Target, a homeobox domain-containing protein from Bilateria: MGRNQKRKRRHRTIFTEEQLEQLEATFEKTHYPDVMLREELALKVDLKEERVEVWFKNRRAKWRKQKREQQEATKRAAAAAAAASADRAMRDREEKARRKIARSKKSITETS

Starting nanobody (VHH): EVQLVESGGGLVQAGGSLRLSCVASGITEIVDIDAWYRQPPGNERDWVATIKEGKLWYADSVKGRFTVSRDNAKNTLYLQMNSLEPEDTATYYCWDVFNEIWGQGTLVTVSS

Computed backbone of the complex, before any changes:
């Protein structure tokens, strides 16, 4: 029935909680709804189809930003894990080498 | 650069079955292939099916006949199409949500 009548300072659309729930449920179904889905959704939430289309465009942009940030965090974590593993392997290799050298030196002094 | 390659299309008799595949090829980056679309000759691109985070959605026109599935290890999306009808004739596309790119499409022609 009525739309949000409050004036927004930045010309942003104010969505009711129910409107947002319907928009997000459809976004979960598809990030790129076809004409039929947009028209059905527009009627359900009492918005113009054009505003629904803009909402999805903005929502996709938000989703891509979040995924890019998530990917970068995963890359940093994977790189850190790989570096730690390589460092451990190098220390183990060095330790084995030190033991081998120490054992050789001990053998030499015993024969002398 | 990511490219999406759809395959498995062809000419089939009504009542027949086809299995479509969509795979990302080229340089490995973030790729999020989760939905199939189709474009009937001379018409707009319609949403067909989505698989996302273990959930499945289907357009009413294909529900019960089409099955979407995904192999995340191969970055491959599948569409099993059974009980095909002439109205299923279309070029089928997958869509990469993150990069907002379409594949080249694979043509499905269903003859009566």
């Amino acid at each position: 029935m009525g739309r949000n009548q409050k004036r927004k300072r930045r010309h942003r659309t104010i969505f009711t909680e129910e409107q947002l729930e319907q928009l997000e449920a459809t976004f979960e179904k598809t990030h790129y709804p076809d004409v039929m889905l947009r028209e059905e959704l527009a009627l359900k939430v009492d918005l113009k189809e054009e505003r629904v289309e803009v909402w999805f465009k903005n929502r996709r942009a938000k989703w891509r930003k979040q995924k890019r940030e998530q990917q970068e965090a995963t890359k940093r974590a994977a790189a850190a894990a790989a570096a730690a593993s390589a460092d451990r392997a190098m220390r183990d290799r060095e330790e084995k080498a030190r033991r081998k050298i120490a054992r050789s030196k001990k053998s030499i002094t015993e024969t002398s | 650069e990511v490219q999406l390659v759809e395959s498995g299309g062809g000419l089939v008799q009504a009542g027949g079955s086809l299995r479509l595949s969509c795979v990302a090829s080229g340089i490995t980056e973030i790729v999020d292939i989760d939905a199939w679309y189709r474009q009937p000759p001379g018409n707009e691109r319609d949403w067909v099916a989505t698989i996302k985070e273990g959930k499945l959605w289907y357009a009413d026109s294909v529900k019960g006949r089409f099955t979407v599935s995904r192999d995340n290890a191969k970055n491959t999306l599948y569409l099993q199409m059974n009980s095909l009808e002439p109205e299923d004739t279309a070029t089928y596309y997958c869509w990469d949500v993150f990069n907002e790119i379409w594949g080249q499409g694979t043509l499905v022609t269903v003859s009566s």

The site comprised two target segments: Phe27 to Leu37, including a loop bearing His31 and Tyr32, and a helical face presenting Trp63, Arg64, Lys67, Arg68 and Gln71. The binder's CDR2 and framework met the first, CDR1 met the second, and CDR3 bridged them. Numbering is sequential along each chain and follows no antibody scheme. All structures and binding effects described here were predicted, and none were measured. Each mutant was compared with its parent, the best design up to that point.

The combination T50E, W57N, F98W and E100D was flagged for a possible affinity loss. The mutant could not be placed reliably on the target. Removing the binder's Trp57 ring from target Glu28 and Lys29 may have contributed.

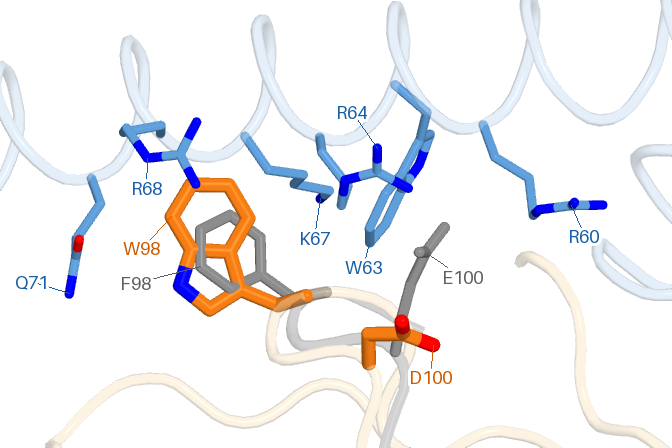
F98W and E100D overlaid on the parent's pose near target Trp63, Arg64 and Lys67, with old side chains gray, new ones orange and target residues blue. These views use one predicted model apiece and draw its polar contacts as dashes; a bond that most other predictions lack is treated as absent in the text.

Incorporating E29D, I30D, W57Y and V97E was predicted to leave affinity about the same, and the parent was kept. Binder Tyr57 preserved the packing on target Glu28 and Lys29 and added a hydrogen bond to Glu28. Reduced packing on target Tyr32 and Arg68 may have offset this.

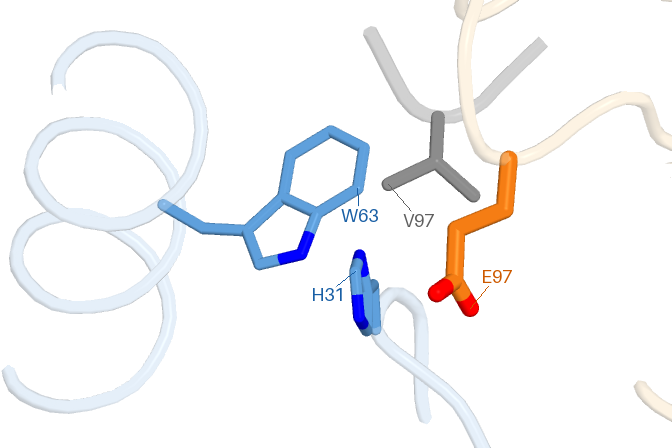
V97E beside target His31 and Trp63.

Together, T50E, W57G, V97H and F98Y were a large predicted loss for binding. No dependable complex emerged. Glycine left binder position 57 without a side chain to pack, and glutamate was perhaps too long to reproduce the hydrogen bond from binder Thr50 to the target's Lys29 backbone.

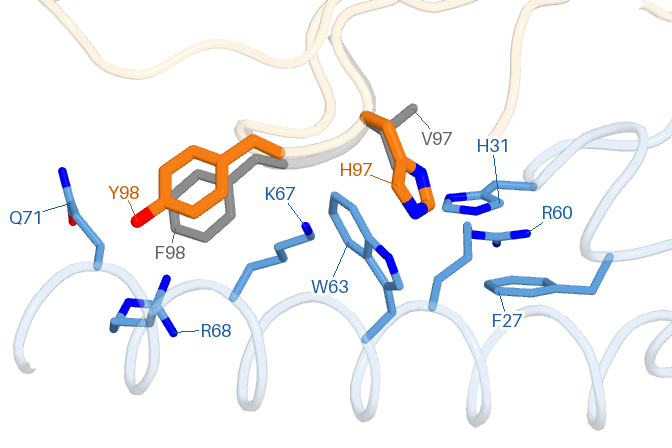
F98Y and V97H overlaid on the parent's pose near target His31, Trp63 and Lys67.

D32Y, W57Y and F98W were flagged for a possible affinity gain, and this mutant became the parent. Binder Tyr57 again hydrogen-bonded to target Glu28. Binder Tyr32 offered target Trp63 an aromatic neighbour in place of a carboxylate, while binder Trp98 lay against target Lys67 and Arg68 but lacked phenylalanine's contacts with Trp63 and Arg64. The added hydrogen bond and aromatic surface plausibly helped, though no change was isolated.

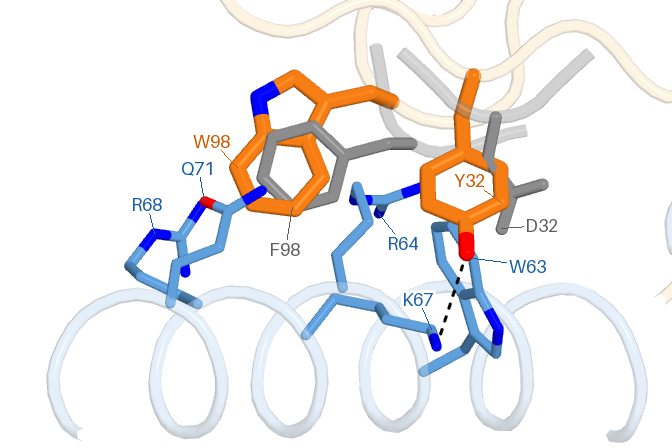
F98W and D32Y beside target Trp63, Lys67 and Arg68.

Introducing I30G, K52R and Y57F was expected to reduce affinity. Binder Phe57 kept its packing but had no hydroxyl for target Glu28, and binder Arg52 bonded to the Glu28 backbone instead of target His31. Framework contacts with target Tyr32 and Asp34 also diminished.

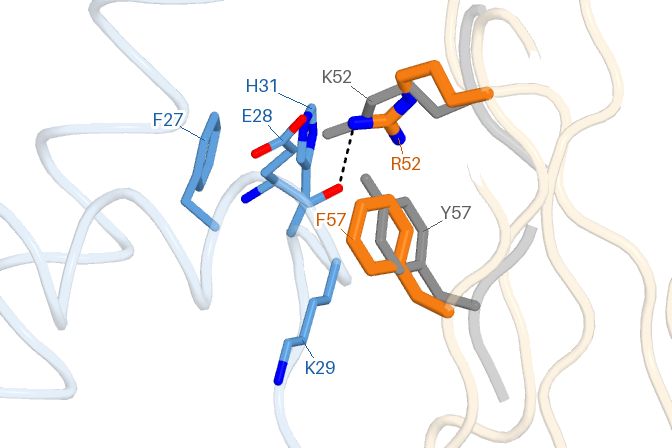
K52R and Y57F beside target Glu28, Lys29 and His31.

The set Y32D, K52R and V97E was modelled as roughly binding-neutral and was not retained. Binder Arg52 and Glu97 both hydrogen-bonded to target His31, and Arg52 also reached the target backbone at Phe27 and Glu28. Losses elsewhere, including binder Lys55's salt bridge to Glu28, may have cancelled these additions.

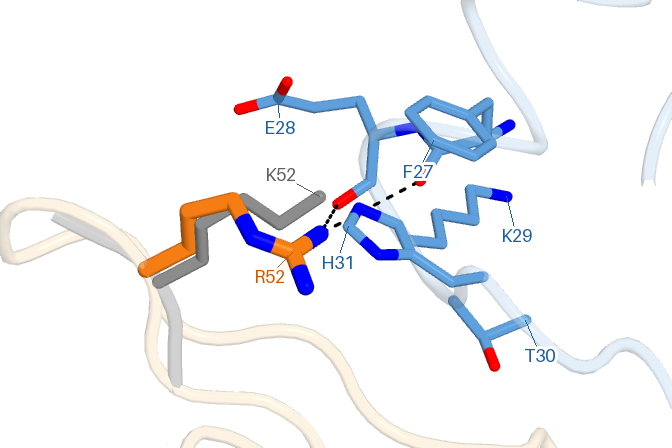
K52R beside target Phe27, Glu28 and His31.

I30S, D34T and Y57K drew a flag for a possible large affinity loss. The binding geometry was unresolved. Binder Ile30 and Asp34 had only grazed the target, so suspicion fell on replacing the Tyr57 ring with a positive charge beside target Lys29, although indirect effects of the other changes remained possible.

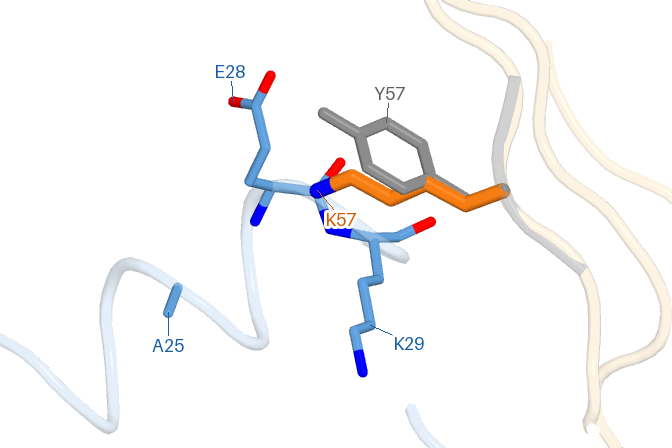
Y57K overlaid on the parent's pose near target Glu28 and Lys29.

Incorporating E29D, D34M, K52R and V97D was predicted to boost affinity greatly, and all four changes passed into the new parent. Binder Arg52 formed a salt bridge with target Glu28 while keeping a hydrogen bond to His31. Where valine had only packed, binder Asp97 hydrogen-bonded to target His31 and, through its backbone, to Arg64. Binder Asp29 and Met34 made no lasting contact, but nearby Ile33 settled against target His31 and Trp63, and binder Tyr32 bonded to target Gln71. The gain may therefore have combined a richer polar network with a repositioned CDR1.

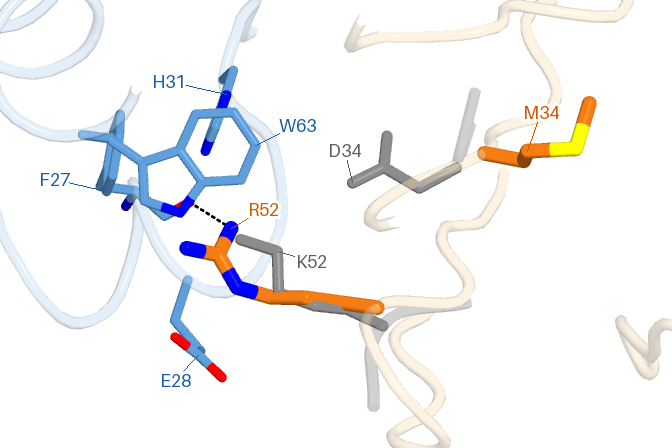
K52R and D34M beside target Glu28, His31 and Trp63.

R52Y, E53W and E100W amounted to a large computed loss for binding. No trustworthy arrangement was found. Each change replaced a salt-bridging residue with a bulky neutral one, probably depriving target Glu28, Lys67 and Arg64, respectively, of a charged partner.

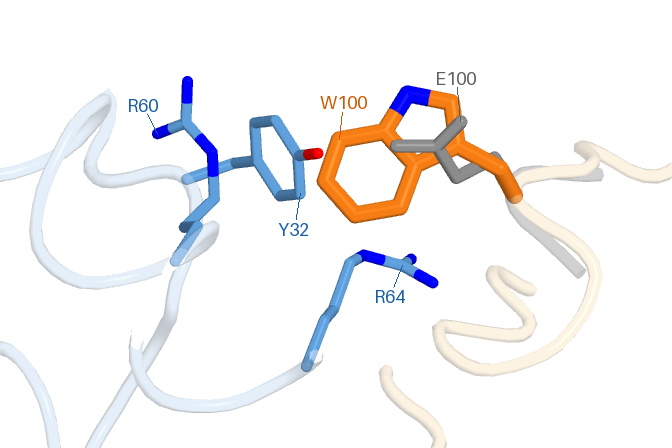
E100W overlaid on the parent's pose near target Tyr32, Arg60 and Arg64.

A possible large affinity loss was flagged for I33K, T50Q and D97L. The mutant's placement was uncertain. Leucine could not supply binder Asp97's side-chain hydrogen bond to target His31, and lysine brought a charge where binder Ile33 had rested on the target's His31 and Trp63 rings.

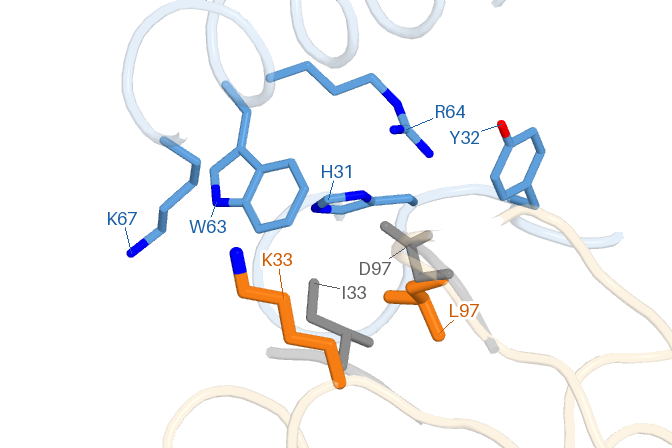
D97L and I33K overlaid on the parent's pose near target His31, Trp63 and Arg64.

Introducing Y32N, T50N and Y57F was expected to reduce affinity sharply. The model gave no clear interface. The changes removed the binder hydroxyls that had served target Gln71, the Lys29 backbone and Glu28, which offered a plausible explanation.

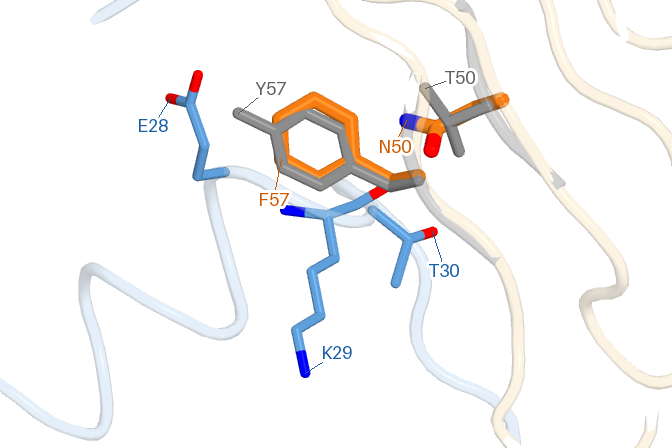
Y57F and T50N overlaid on the parent's pose near target Glu28, Lys29 and Thr30.

Y32W, R52S and Y57Q were jointly a large predicted loss for binding. New contacts could not be assigned, but serine lacked the reach and charge with which binder Arg52 had spanned target Glu28 and His31, and glutamine offered no ring to lie on target Lys29.

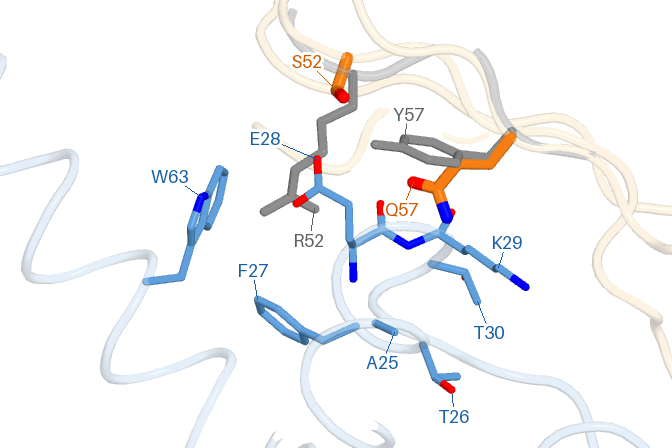
Y57Q and R52S overlaid on the parent's pose near target Phe27, Glu28 and Lys29.

E53D, K55Y, D97S and W98D were flagged for a possible large drop in affinity. The complex was poorly defined. Binder Trp98 had by then covered target Trp63, Arg64, Lys67 and Arg68, a surface probably too broad for aspartate despite its complementary charge. K55Y also removed a salt-bridge partner of target Glu28.

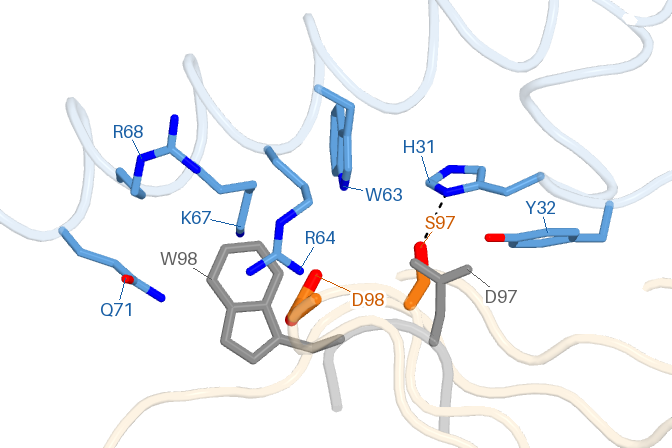
W98D and D97S near target His31, Trp63, Arg64 and Lys67.

Incorporating Y32D, E53D and W98F was predicted to reduce affinity. Binder Asp32 gained a salt bridge to target Lys67, but the shortened Asp53 lost one. Neither Asp32 nor binder Phe98 packed against target Trp63, suggesting that lost aromatic coverage was part of the cost.

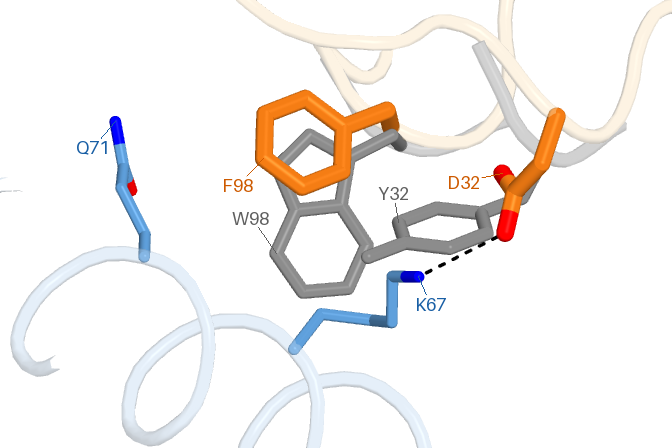
W98F and Y32D near target Lys67 and Gln71, with the parent overlaid on the mutant's pose.

The set T50I, Y57N and D97T was a large modelled loss for binding. No credible docking resulted. Isoleucine could not make binder Thr50's hydrogen bond to the target backbone, and the other changes removed the ring beside target Lys29 and the carboxylate beside His31. Any of these could have mattered.

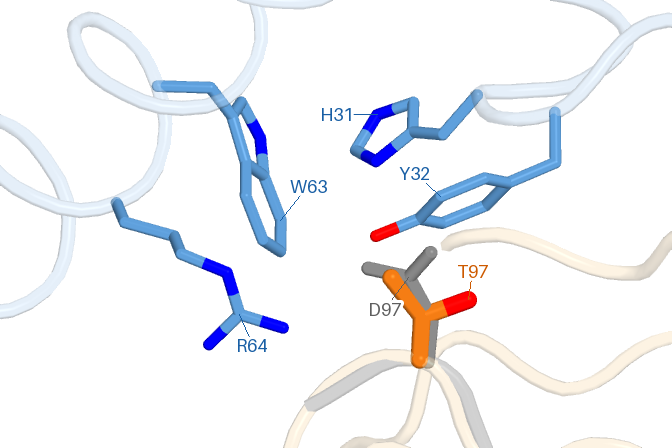
D97T overlaid on the parent's pose near target His31, Trp63 and Arg64.

Y32D, R52K and W98F raised a flag for a possible large affinity loss. Binder Lys52 kept the salt bridge to target Glu28 and the bond to His31, but not arginine's packing. Binder Phe98 lost target Arg64 and Arg68, and binder Asp32 traded tyrosine's contacts for a salt bridge to target Lys67. Charge pairing apparently did not compensate for thinner packing.

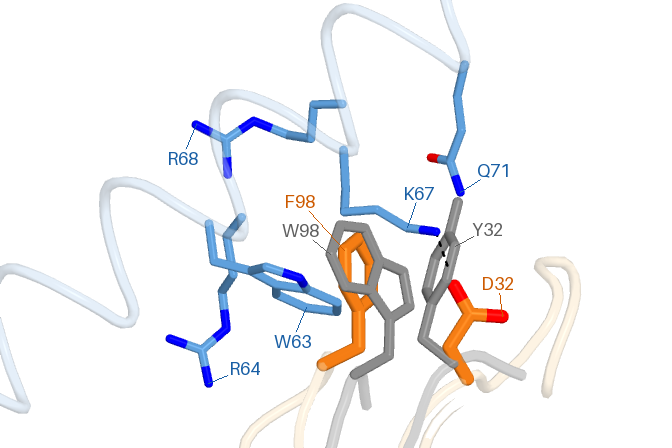
W98F and Y32D beside target Trp63, Arg64, Lys67 and Arg68.

Introducing D29E, Y32D, G54E and W98F was expected to lower affinity. Binder Glu29 bonded to target Gln71 and binder Asp32 paired with target Lys67, while binder Glu54 found no stable partner. These additions seemed outweighed as binder positions 32 and 98 left target Trp63 and binder Glu53 lost its salt bridge.

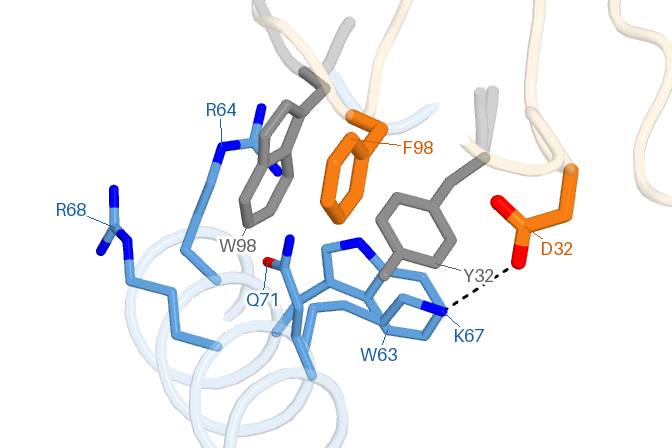
W98F and Y32D beside target Trp63, Lys67 and Gln71.

Y32D, Y57F, D97E and W98F were a large computed loss for binding. Binder Glu97 still bonded to target His31, but neither it nor Phe98 kept a backbone bond to target Arg64. Target Glu28 lost both its hydrogen bond from binder Tyr57 and its salt bridge with Arg52, so both halves of the site appeared to suffer.

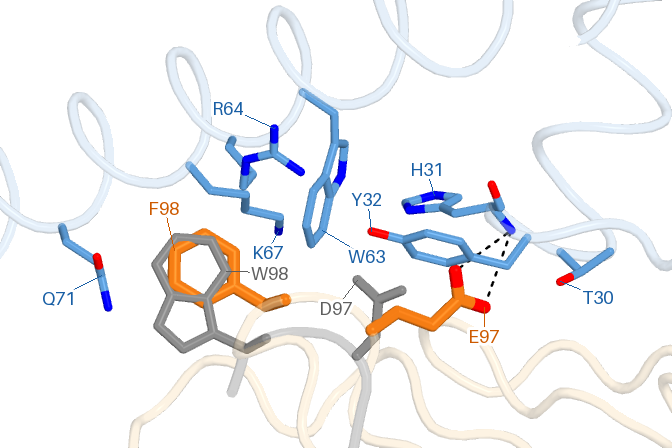
W98F and D97E beside target His31, Trp63 and Arg64.

I33S, T50S and D97S were flagged for a possible large affinity loss. The mutant's orientation remained undetermined. Serine preserved a hydroxyl at binder position 50, but probably supplied neither the nonpolar bulk of binder Ile33 nor an equivalent of Asp97's carboxylate at target His31.

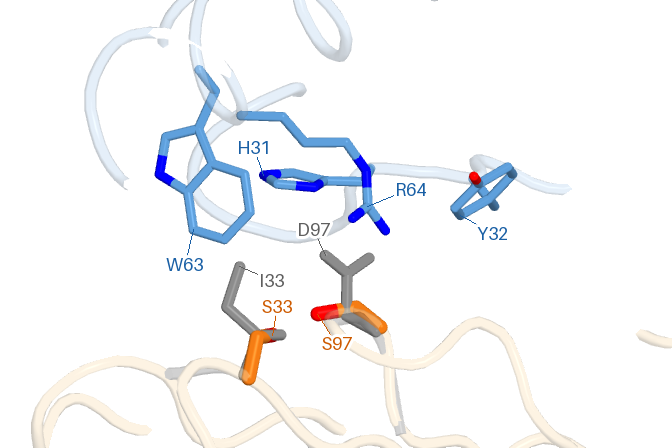
D97S and I33S overlaid on the parent's pose near target His31 and Trp63.

The best design overall carried E29D, D32Y, D34M, K52R, W57Y, V97D and F98W. Its interface was modelled with confidence, and it was predicted to bind far better than the starting nanobody.

Final sequence: EVQLVESGGGLVQAGGSLRLSCVASGITDIVYIMAWYRQPPGNERDWVATIREGKLYYADSVKGRFTVSRDNAKNTLYLQMNSLEPEDTATYYCWDDWNEIWGQGTLVTVSS

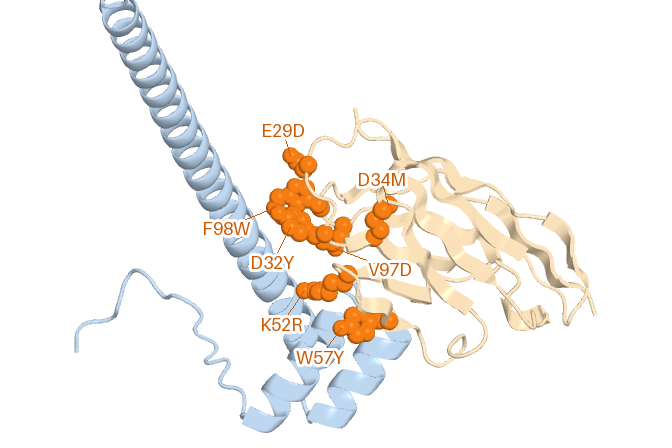
The final complex, with the target pale blue, the binder pale orange and side chains differing from the start shown as orange spheres.

Although changes were only assessed in groups, the predictions favored a recognizable pattern. Around target Glu28, Lys29 and His31, they favored polar side chains with suitable reach: binder Arg52 and Lys55 for salt bridges, Tyr57 for a ring with a hydroxyl, small Thr50 for the target backbone, and Asp97 for the histidine. Along the target's Trp63 helix, they favored large aromatics at binder positions 32 and 98 and nonpolar Ile33, flanked by Glu53 and Glu100 pairing with target Lys67 and Arg64. Binder Tyr37, Trp47 and Trp95, never varied, supported the target loop. The predictions disfavored combinations that replaced binder Thr50 or Ile33, stripped the ring or hydroxyl from Tyr57, neutralized Asp97 or the salt-bridging residues, or shrank Tyr32 and Trp98 together, even in exchange for a new charge pair.